The target is a phage protein from Bhargavaea, or possibly one domain of it. The binder is a nanobody of 115 residues, which meets a helical surface where charged side chains surround a nonpolar patch.

Target sequence: MNDDVLKKSETNETTYLGESRERIRRKLELLLETIPEGIEKAESGDTEYTAAYLSAIEKIIIAILEEEAIAFERLVTRQE

Starting nanobody: QVQLQESGGGLVQAGGSLRLSCAASGSISSFNFMTWYRQAPGKQREWVATMFSDGDILYASSVEGRFTLSRDNAKNTVYLQMNSLKPEDTAVYYCNLQGQGFEYWGQGTQVTVSS

Folding the sequences together gives this model.
Amino acid sequence: MNDDVLKKSETNETTYLGESRERIRRKLELLLETIPEGIEKAESGDTEYTAAYLSAIEKIIIAILEEEAIAFERLVTRQE
Amino acid sequence: QVQLQESGGGLVQAGGSLRLSCAASGSISSFNFMTWYRQAPGKQREWVATMFSDGDILYASSVEGRFTLSRDNAKNTVYLQMNSLKPEDTAVYYCNLQGQGFEYWGQGTQVTVSS
């Protein structure tokens, strides 16, 4: 097995973890983009829009938790 | 591996319409989010709209009422219909697809709105 294969394997793992952190950052940025609109809709009493905003927030948070679970599972399998 | 290709950009006069497409080279059935971003010269990238896997959609307030997201699952394509275009909509538009453990970006398509 040549060194290029081993280096690519290590690089792929490091790249995956770095990319996982960027995906989480992107999801957090989406929350920050939508928070001011959700607050304004809640203050105006738009009950249906407020519910839609809360549902979207929930979906984003679940996706962040799923990303963390995938990253943790990958780390635990590596340490086995 | 999924690749995303945007198309449909171009030059249009203010008040006009364009439809952008984001075509995926593979299945998109397990994504969490499909998002359009845009970036004007010298500015930071701006969120435009997001479609969730269940079909819910959020729009940035700057485009709400003028832009509409839709999806054609048979073609693995998401569309951004842009109506009542303004010069401030001028930007490179990027589509982004996120799922569990992956994120893909398109290369971007230029939209130029002349006054």
């Amino acid at each position: 097995m040549n060194d290029d294969v081993l280096k690519k394997s290590e690089t792929n793992e490091t790249t995956y973890l770095g990319e996982s952190r960027e995906r989480i950052r992107r999801k957090l940025e989406l929350l920050l983009e939508t928070i001011p609109e959700g607050i304004e809709k809640a203050e105006s009493g738009d009950t249906e829009y407020t519910a839609a905003y809360l549902s979207a927030i929930e979906k984003i948070i679940i996706a962040i938790l799923e990303e963390e679970a995938i990253a943790f599972e990958r780390l635990v399998t590596r340490q086995e | 591996q999924v690749q995303l290709q945007e198309s449909g950009g171009g030059l249009v006069q203010a008040g006009g319409s364009l439809r952008l497409s984001c075509a995926a080279s593979g299945s998109i059935s397990s994504f969490n989010f499909m998002t359009w971003y845009r970036q004007a010269p010298g500015k930071q990238r701006e969120w435009v709209a997001t479609m969730f896997s269940d079909g819910d959609i959020l729009y940035a307030s700057s485009v709400e009422g003028r832009f509409t997201l839709s999806r054609d699952n048979a073609k693995n394509t998401v569309y951004l219909q842009m109506n009542s275009l303004k010069p401030e909509d001028t930007a490179v538009y990027y589509c982004n697809l996120q799922g569990q453990g992956f994120e893909y970006w398109g290369q971007g398509t230029q939209v130029t709105v002349s006054s």

The site includes the target's basic Arg23, Arg26, Lys27 and Lys59, acidic Glu66 and Glu67, and nonpolar Leu30, Ala56, Ile60 and Ala63. Numbering is sequential along each chain, with no antibody scheme applied. All structures and outcomes here are computed, and none has been tested experimentally. Each step alters the working design, meaning the best so far.

## Step 1: G101A

Does G101A make the binder stick better?

Result: No, predicted binding stays roughly where it was. Gly101 in CDR3 grazes the target's Arg23 and Glu67. Alanine also brushes the target's Tyr16 and Ile70, apparently too lightly to matter. The starting sequence remains the working design.

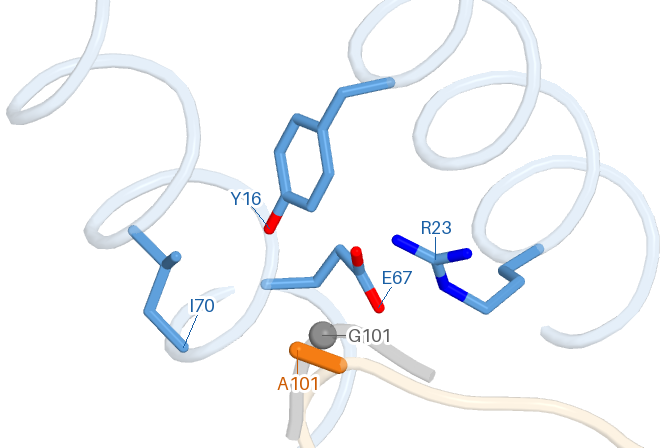
G101A near the target's Tyr16, Arg23, Glu67 and Ile70, with the old side chain gray, the new one orange and target residues blue. These views use one predicted model apiece and draw its polar contacts as dashes; some don't hold up in repeat predictions, and the text doesn't count them.

## Step 2: T50H + D54E

Is the effect of T50H + D54E on affinity positive, negative or null?

Result: Strongly negative, by prediction. In CDR2, Thr50 skims the target's Leu30 and Asp54 forms a salt bridge with its Lys59. The variant cannot be placed reliably. Histidine may crowd the interface, or the longer acid may fit poorly. Both swaps are dropped.

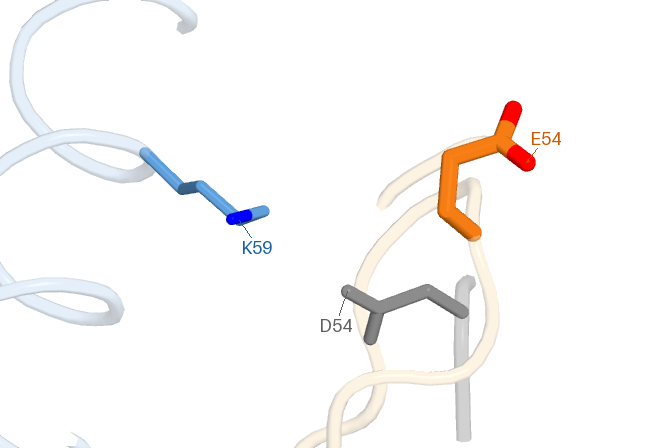
D54E beside the target's Lys59.

## Step 3: D54S + G99N

Would D54S + G99N outcompete the working design?

Result: No, it is predicted to lose badly. Serine removes the charge facing the target's Lys59, while asparagine adds bulk where CDR3's Gly99 just reaches the target's Glu67. No dependable binding arrangement emerges, and either swap could be responsible. Neither stays.

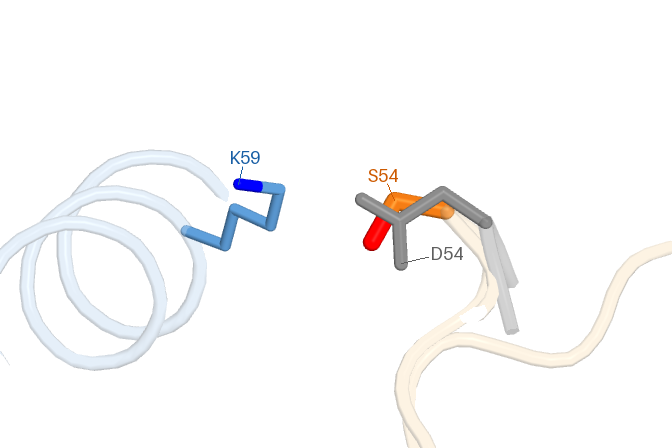
D54S next to the target's Lys59.

## Step 4: D56E

In which direction does D56E shift affinity?

Result: Neither; predicted affinity is about unchanged. CDR2's Asp56 forms a salt bridge with the target's Lys59, and glutamate does the same. The flexible lysine probably accommodates either length of acid. Asp56 stays.

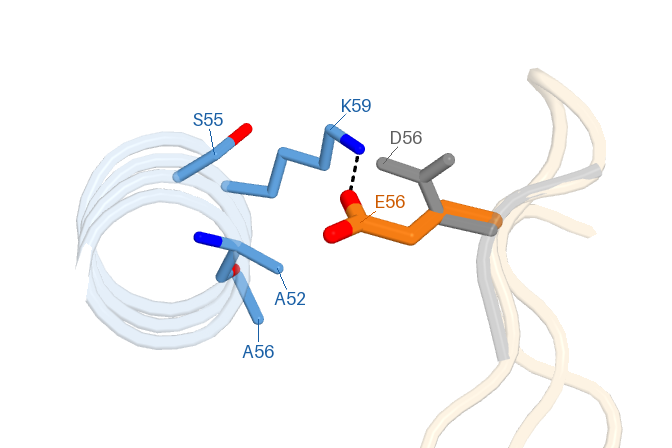
D56E with the target's Ala52, Ser55, Ala56 and Lys59.

## Step 5: N32E + F52W

Is N32E + F52W something you would regret ordering?

Result: Not really; modelled binding is much the same. CDR1's Asn32 rests against the target's Ala63, whereas glutamate sits near the like-charged Glu66. In CDR2, tryptophan covers the target's Ala56, Lys59 and Ile60, just as Phe52 does. The larger ring seems to fit, though repulsion could mask a benefit. The pair is set aside.

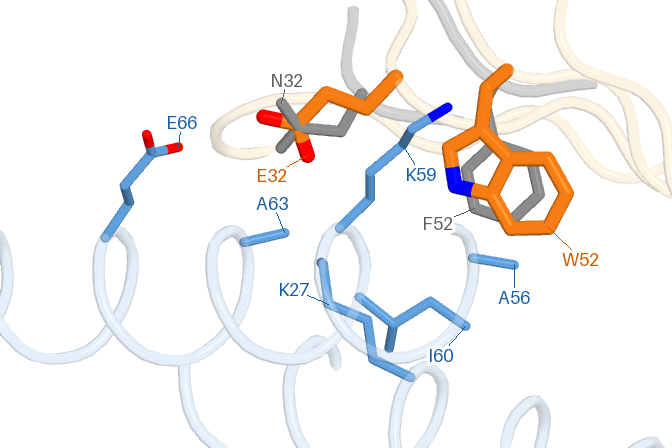
N32E + F52W with the target's Lys27, Ala56, Lys59, Ile60, Ala63 and Glu66.

## Step 6: D56L + Y59V

Does D56L + Y59V tighten the binder's hold?

Result: No, predicted binding barely moves. Leu56 trades the salt bridge to the target's Lys59 for nonpolar contact with its Ala52 and Ala56, perhaps an even exchange. The binder's position 59, in CDR2, makes no lasting contact as tyrosine or valine. Neither swap is kept.

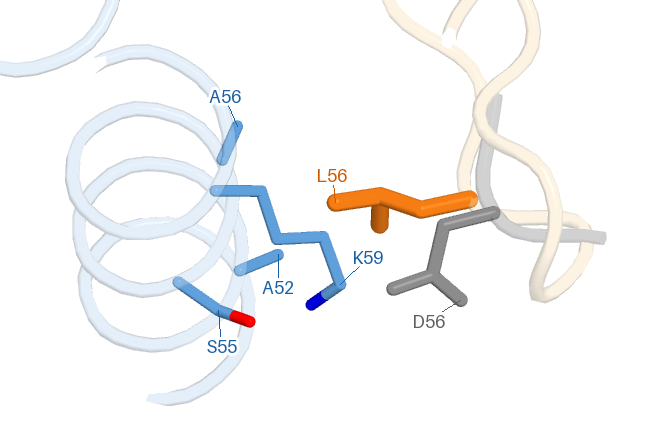
D56L among the target's Ala52, Ser55, Ala56 and Lys59.

## Step 7: D54G + Y59F

Is the effect of D54G + Y59F positive, negative or null?

Result: Essentially null, as computed. Gly54 gives up the target's Lys59 and grazes its Glu37, while the binder's Phe59 brushes the target's Lys27. The nanobody shifts, and its Gln98 and Trp105 leave the target's Arg26. Asp54 thus seems dispensable in this altered pose. The working design stands.

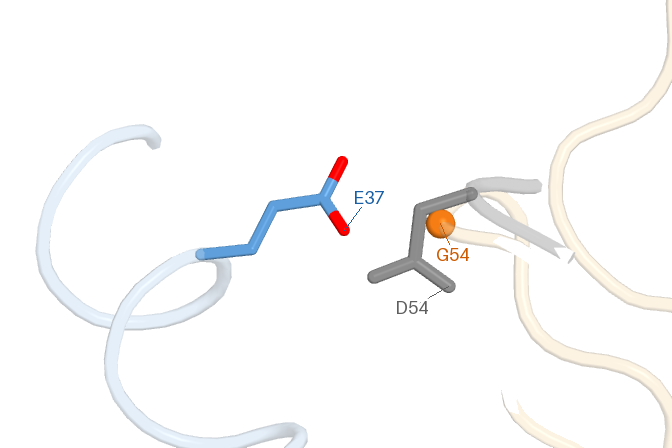
D54G near the target's Glu37, with the old binder laid onto the new pose.

## Step 8: Y59S + G101L

Would Y59S + G101L outcompete the working design?

Result: Plausibly not; they look evenly matched in the prediction. Leu101 leans on the target's Tyr16 and makes a backbone hydrogen bond to its Arg23, while the binder's Ser59 has no steady partner. Framework Arg45 also gains a salt bridge to the target's Glu33. The contacts do not explain the lack of gain, and the pair is dropped.

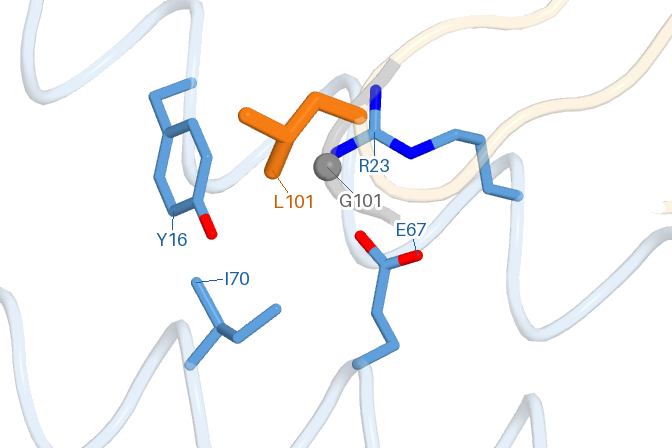
G101L with the target's Tyr16, Arg23, Glu67 and Ile70.

## Step 9: Q98L + E103G

Which way does Q98L + E103G move affinity?

Result: Downward; predicted affinity drops. In CDR3, Gln98 hydrogen-bonds to the target's Lys27, and Glu103 forms a salt bridge with its Arg26. Leucine and glycine side chains can do neither, which may be why the variant has no convincing placement. Both are discarded.

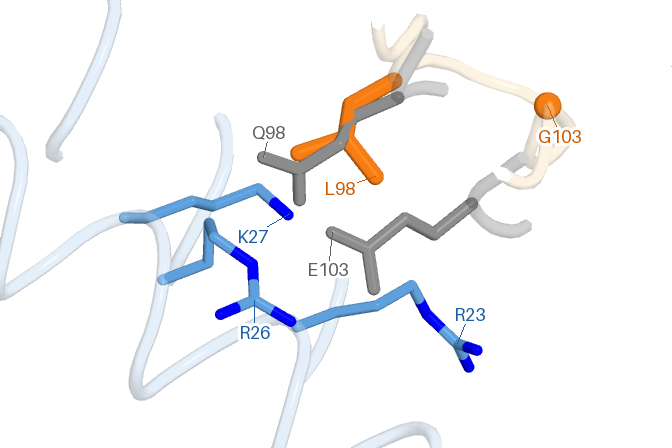
Q98L + E103G laid onto the earlier pose, near the target's Arg23, Arg26 and Lys27.

## Step 10: D56Q + Q100K

Would you regret ordering D56Q + Q100K?

Result: No, it improves predicted binding. Gln56 replaces the salt bridge to the target's Lys59 with a hydrogen bond, lies against its Ala56 and hydrogen-bonds to the backbone of its Ala52. In CDR3, Gln100 touches the target's Ile70 and hydrogen-bonds to its Glu66; lysine instead forms a salt bridge with that acid. Either swap could supply the gain, and both enter the working design.

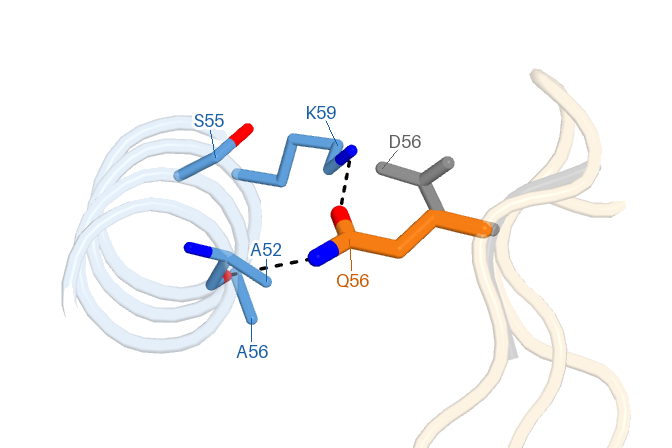
D56Q with the target's Ala52, Ser55, Ala56 and Lys59.

## Step 11: F52I + F102W

Does F52I + F102W make the binder stick better?

Result: No, it makes predicted binding worse. Ile52 keeps the target's Ala56 and Lys59 but misses its Ile60, and the binder's Gln56 loses its hydrogen bond to that lysine. CDR3 position 102 only skims the target's Arg23 with either ring. Thinner coverage by CDR2 may contribute, but the swaps are not separated. Neither is kept.

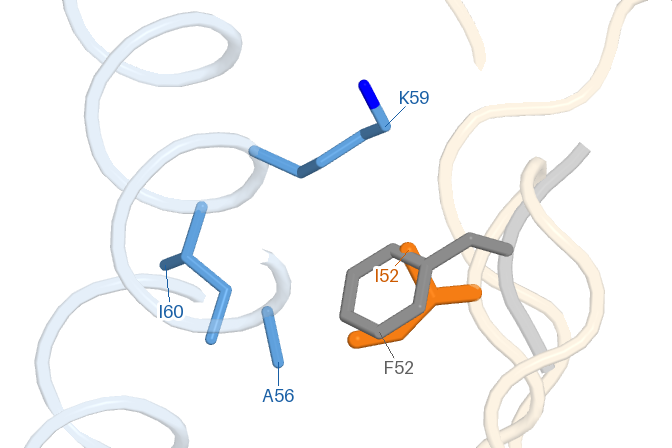
F52I facing the target's Ala56, Lys59 and Ile60.

## Step 12: G101S + E103G

Is the effect of G101S + E103G positive, negative or null?

Result: Sharply negative in the prediction. Gly101 now makes backbone hydrogen bonds to the target's Arg23 and Glu67, and Glu103 pairs with its Arg26. The variant finds no reliable fit. Since position 101 accepted alanine and leucine in the starting design, the lost acid is the likelier cause. Both swaps are dropped.

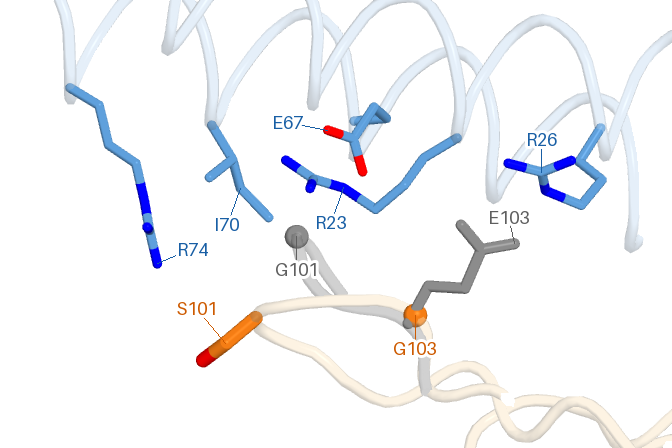
G101S + E103G laid onto the earlier pose, with the target's Arg23, Arg26, Glu67, Ile70 and Arg74.

## Step 13: Q98E

Would Q98E outcompete the working design?

Result: Yes, the prediction suggests it would. Gln98 hydrogen-bonds to the target's Lys27, whereas the similarly sized glutamate forms salt bridges with both Arg26 and Lys27 and rests against Arg23. The binder's Glu103 also gains a salt bridge to that Arg23. Matching this basic cluster apparently outweighs the target's nearby acidic Glu67 and lost contact with its Leu30. Q98E joins the working design.

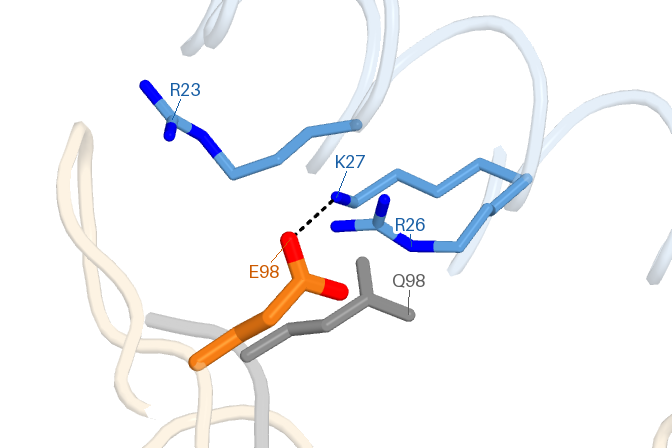
Q98E beside the target's Arg23, Arg26 and Lys27.

## Step 14: F52L

In which direction does F52L shift affinity?

Result: Neither; computed affinity holds about level. Leucine retains the target's Ala56 but loses its Lys59 and Ile60, and the binder's Gln56 loses contacts too. The binder's Thr50 regains the target's Leu30, perhaps compensating. An aromatic ring seems optional here, so lost coverage alone may not explain step 11. Phe52 stays.

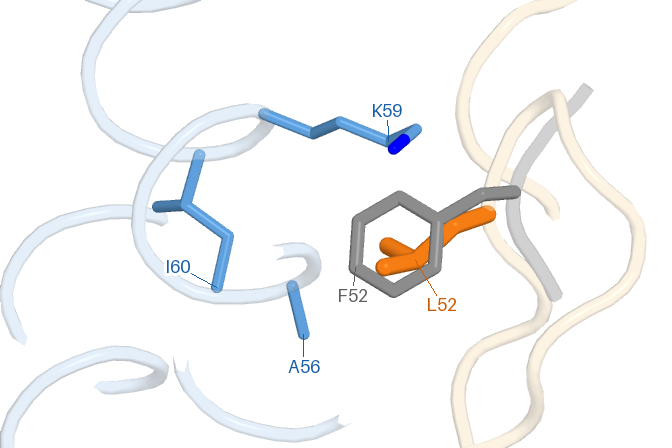
F52L facing the target's Ala56, Lys59 and Ile60.

## Step 15: L58P

Is L58P something you would regret ordering?

Result: Probably; predicted binding gets much worse. CDR2's Leu58 nestles against the target's Thr34, Tyr53 and Ala56, but proline reaches only Tyr53. The binder's Phe33, Tyr37 and Gln56 also lose contacts. Proline is shorter and lacks a backbone hydrogen-bond donor, so it may both leave a gap and distort the strand. Leu58 stays.

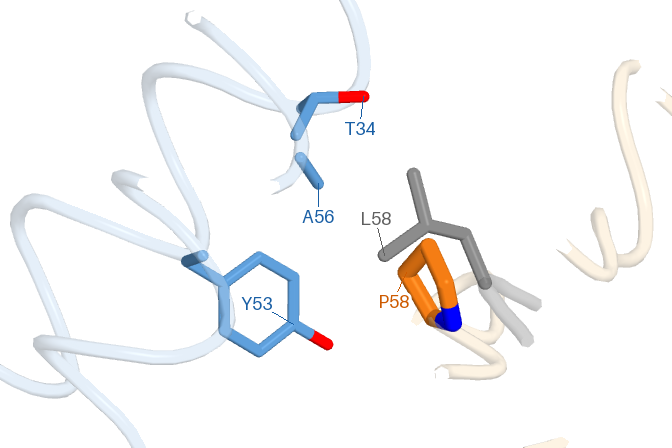
L58P with the target's Thr34, Tyr53 and Ala56.

## Step 16: Q56L + K100Q

Does Q56L + K100Q improve the binder's grip?

Result: No, predicted binding weakens. Leu56 touches the target's Ser55 and Ala56 but cannot make glutamine's hydrogen bonds. Gln100 meets the target's Ile70 and forfeits the salt bridge to its Glu66. The binder's Glu98 also loses its bridge to the target's Arg26. This supports the pair from step 10 without showing which member matters more, and that pair stays.

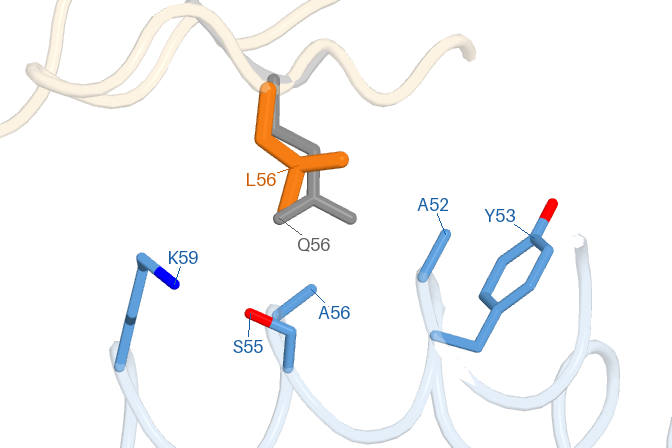
Q56L with the target's Ala52, Tyr53, Ser55, Ala56 and Lys59.

## Step 17: D54Q + E103L

Is the effect of D54Q + E103L positive, negative or null?

Result: Negative, as modelled. Asp54 bridges to the target's Lys59, and Glu103 to its Arg23 and Arg26. With both acids gone, the nanobody binds in a different pose, with Gln54 against the target's Glu37 and Leu103 lacking a steady partner. The charges probably help orient the binder, and both are retained.

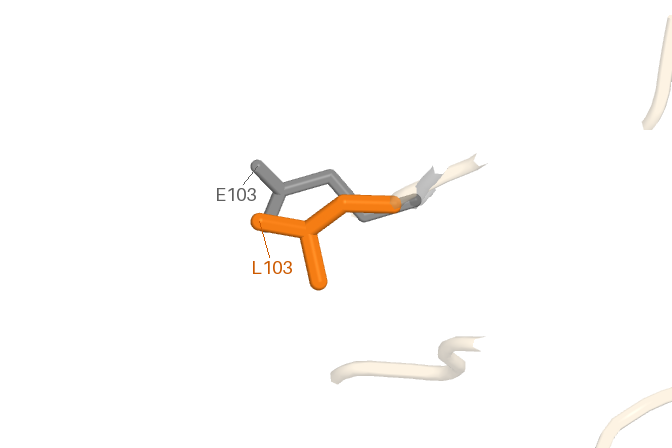
E103L with the old binder laid onto the new pose and no target residue close enough to draw.

## Step 18: F52G + D54S

Would F52G + D54S outcompete the working design?

Result: No, it is expected to lose by a wide margin. Glycine removes the ring covering the target's Ala56, Lys59 and Ile60, and serine removes the salt bridge to that lysine. No trustworthy pose emerges, perhaps because CDR2 loses nonpolar contact and charge pairing together. Neither swap is kept.

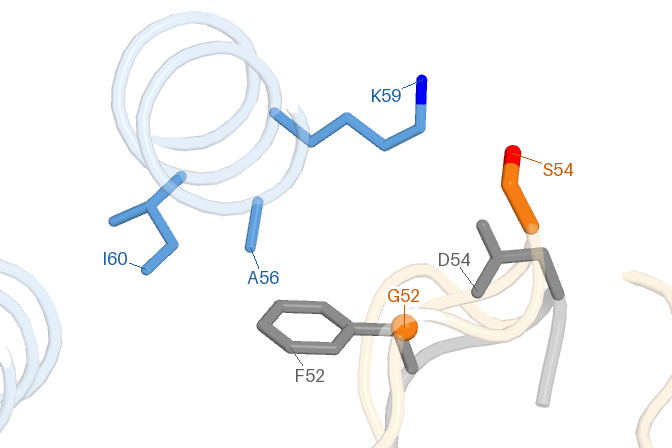
F52G + D54S with the target's Ala56, Lys59 and Ile60.

## What this target wants

The best design is the one from step 13, carrying D56Q + Q98E + Q100K. Its predicted binding is far better than the starting nanobody's, with moderate confidence in the modelled interface.

Final nanobody: QVQLQESGGGLVQAGGSLRLSCAASGSISSFNFMTWYRQAPGKQREWVATMFSDGQILYASSVEGRFTLSRDNAKNTVYLQMNSLKPEDTAVYYCNLEGKGFEYWGQGTQVTVSS

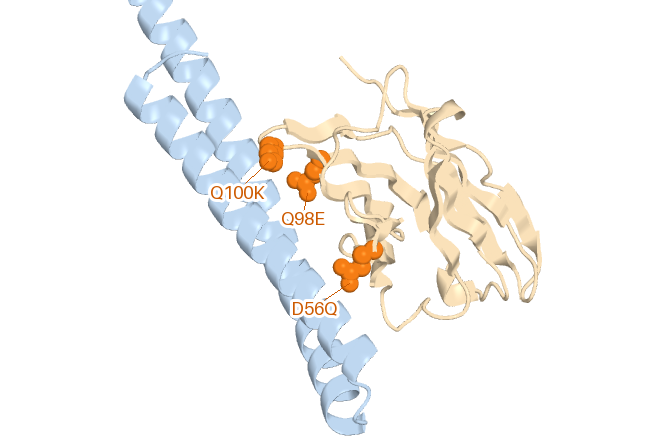
The final complex, with the target pale blue, the binder pale orange and side chains that differ from the start as orange spheres.

The predictions favor a CDR3 that complements the target's charges: glutamates at 98 and 103 facing Arg23, Arg26 and Lys27, and lysine at 100 facing Glu66. Only Q98E improves the design as a single swap; Lys100 is supported together with Gln56.

In CDR2, they favor leucine at 58, a sizeable nonpolar side chain at 52, and glutamine at 56 to hydrogen-bond with the target's Lys59 and Ala52 backbone. Aspartate is the safer choice at 54, although glycine is tolerated alongside Y59F. The binder's Phe33, Tyr37, Trp47 and Trp105 add aromatic contacts but are never varied. Changes at its positions 59 and 101 bring no evident gain.

The predictions argue against proline at 58, against stripping positions 52 and 54 together, and against removing the acid at 103. Every variant lacking Glu103 fares worse, though each also carries a second swap.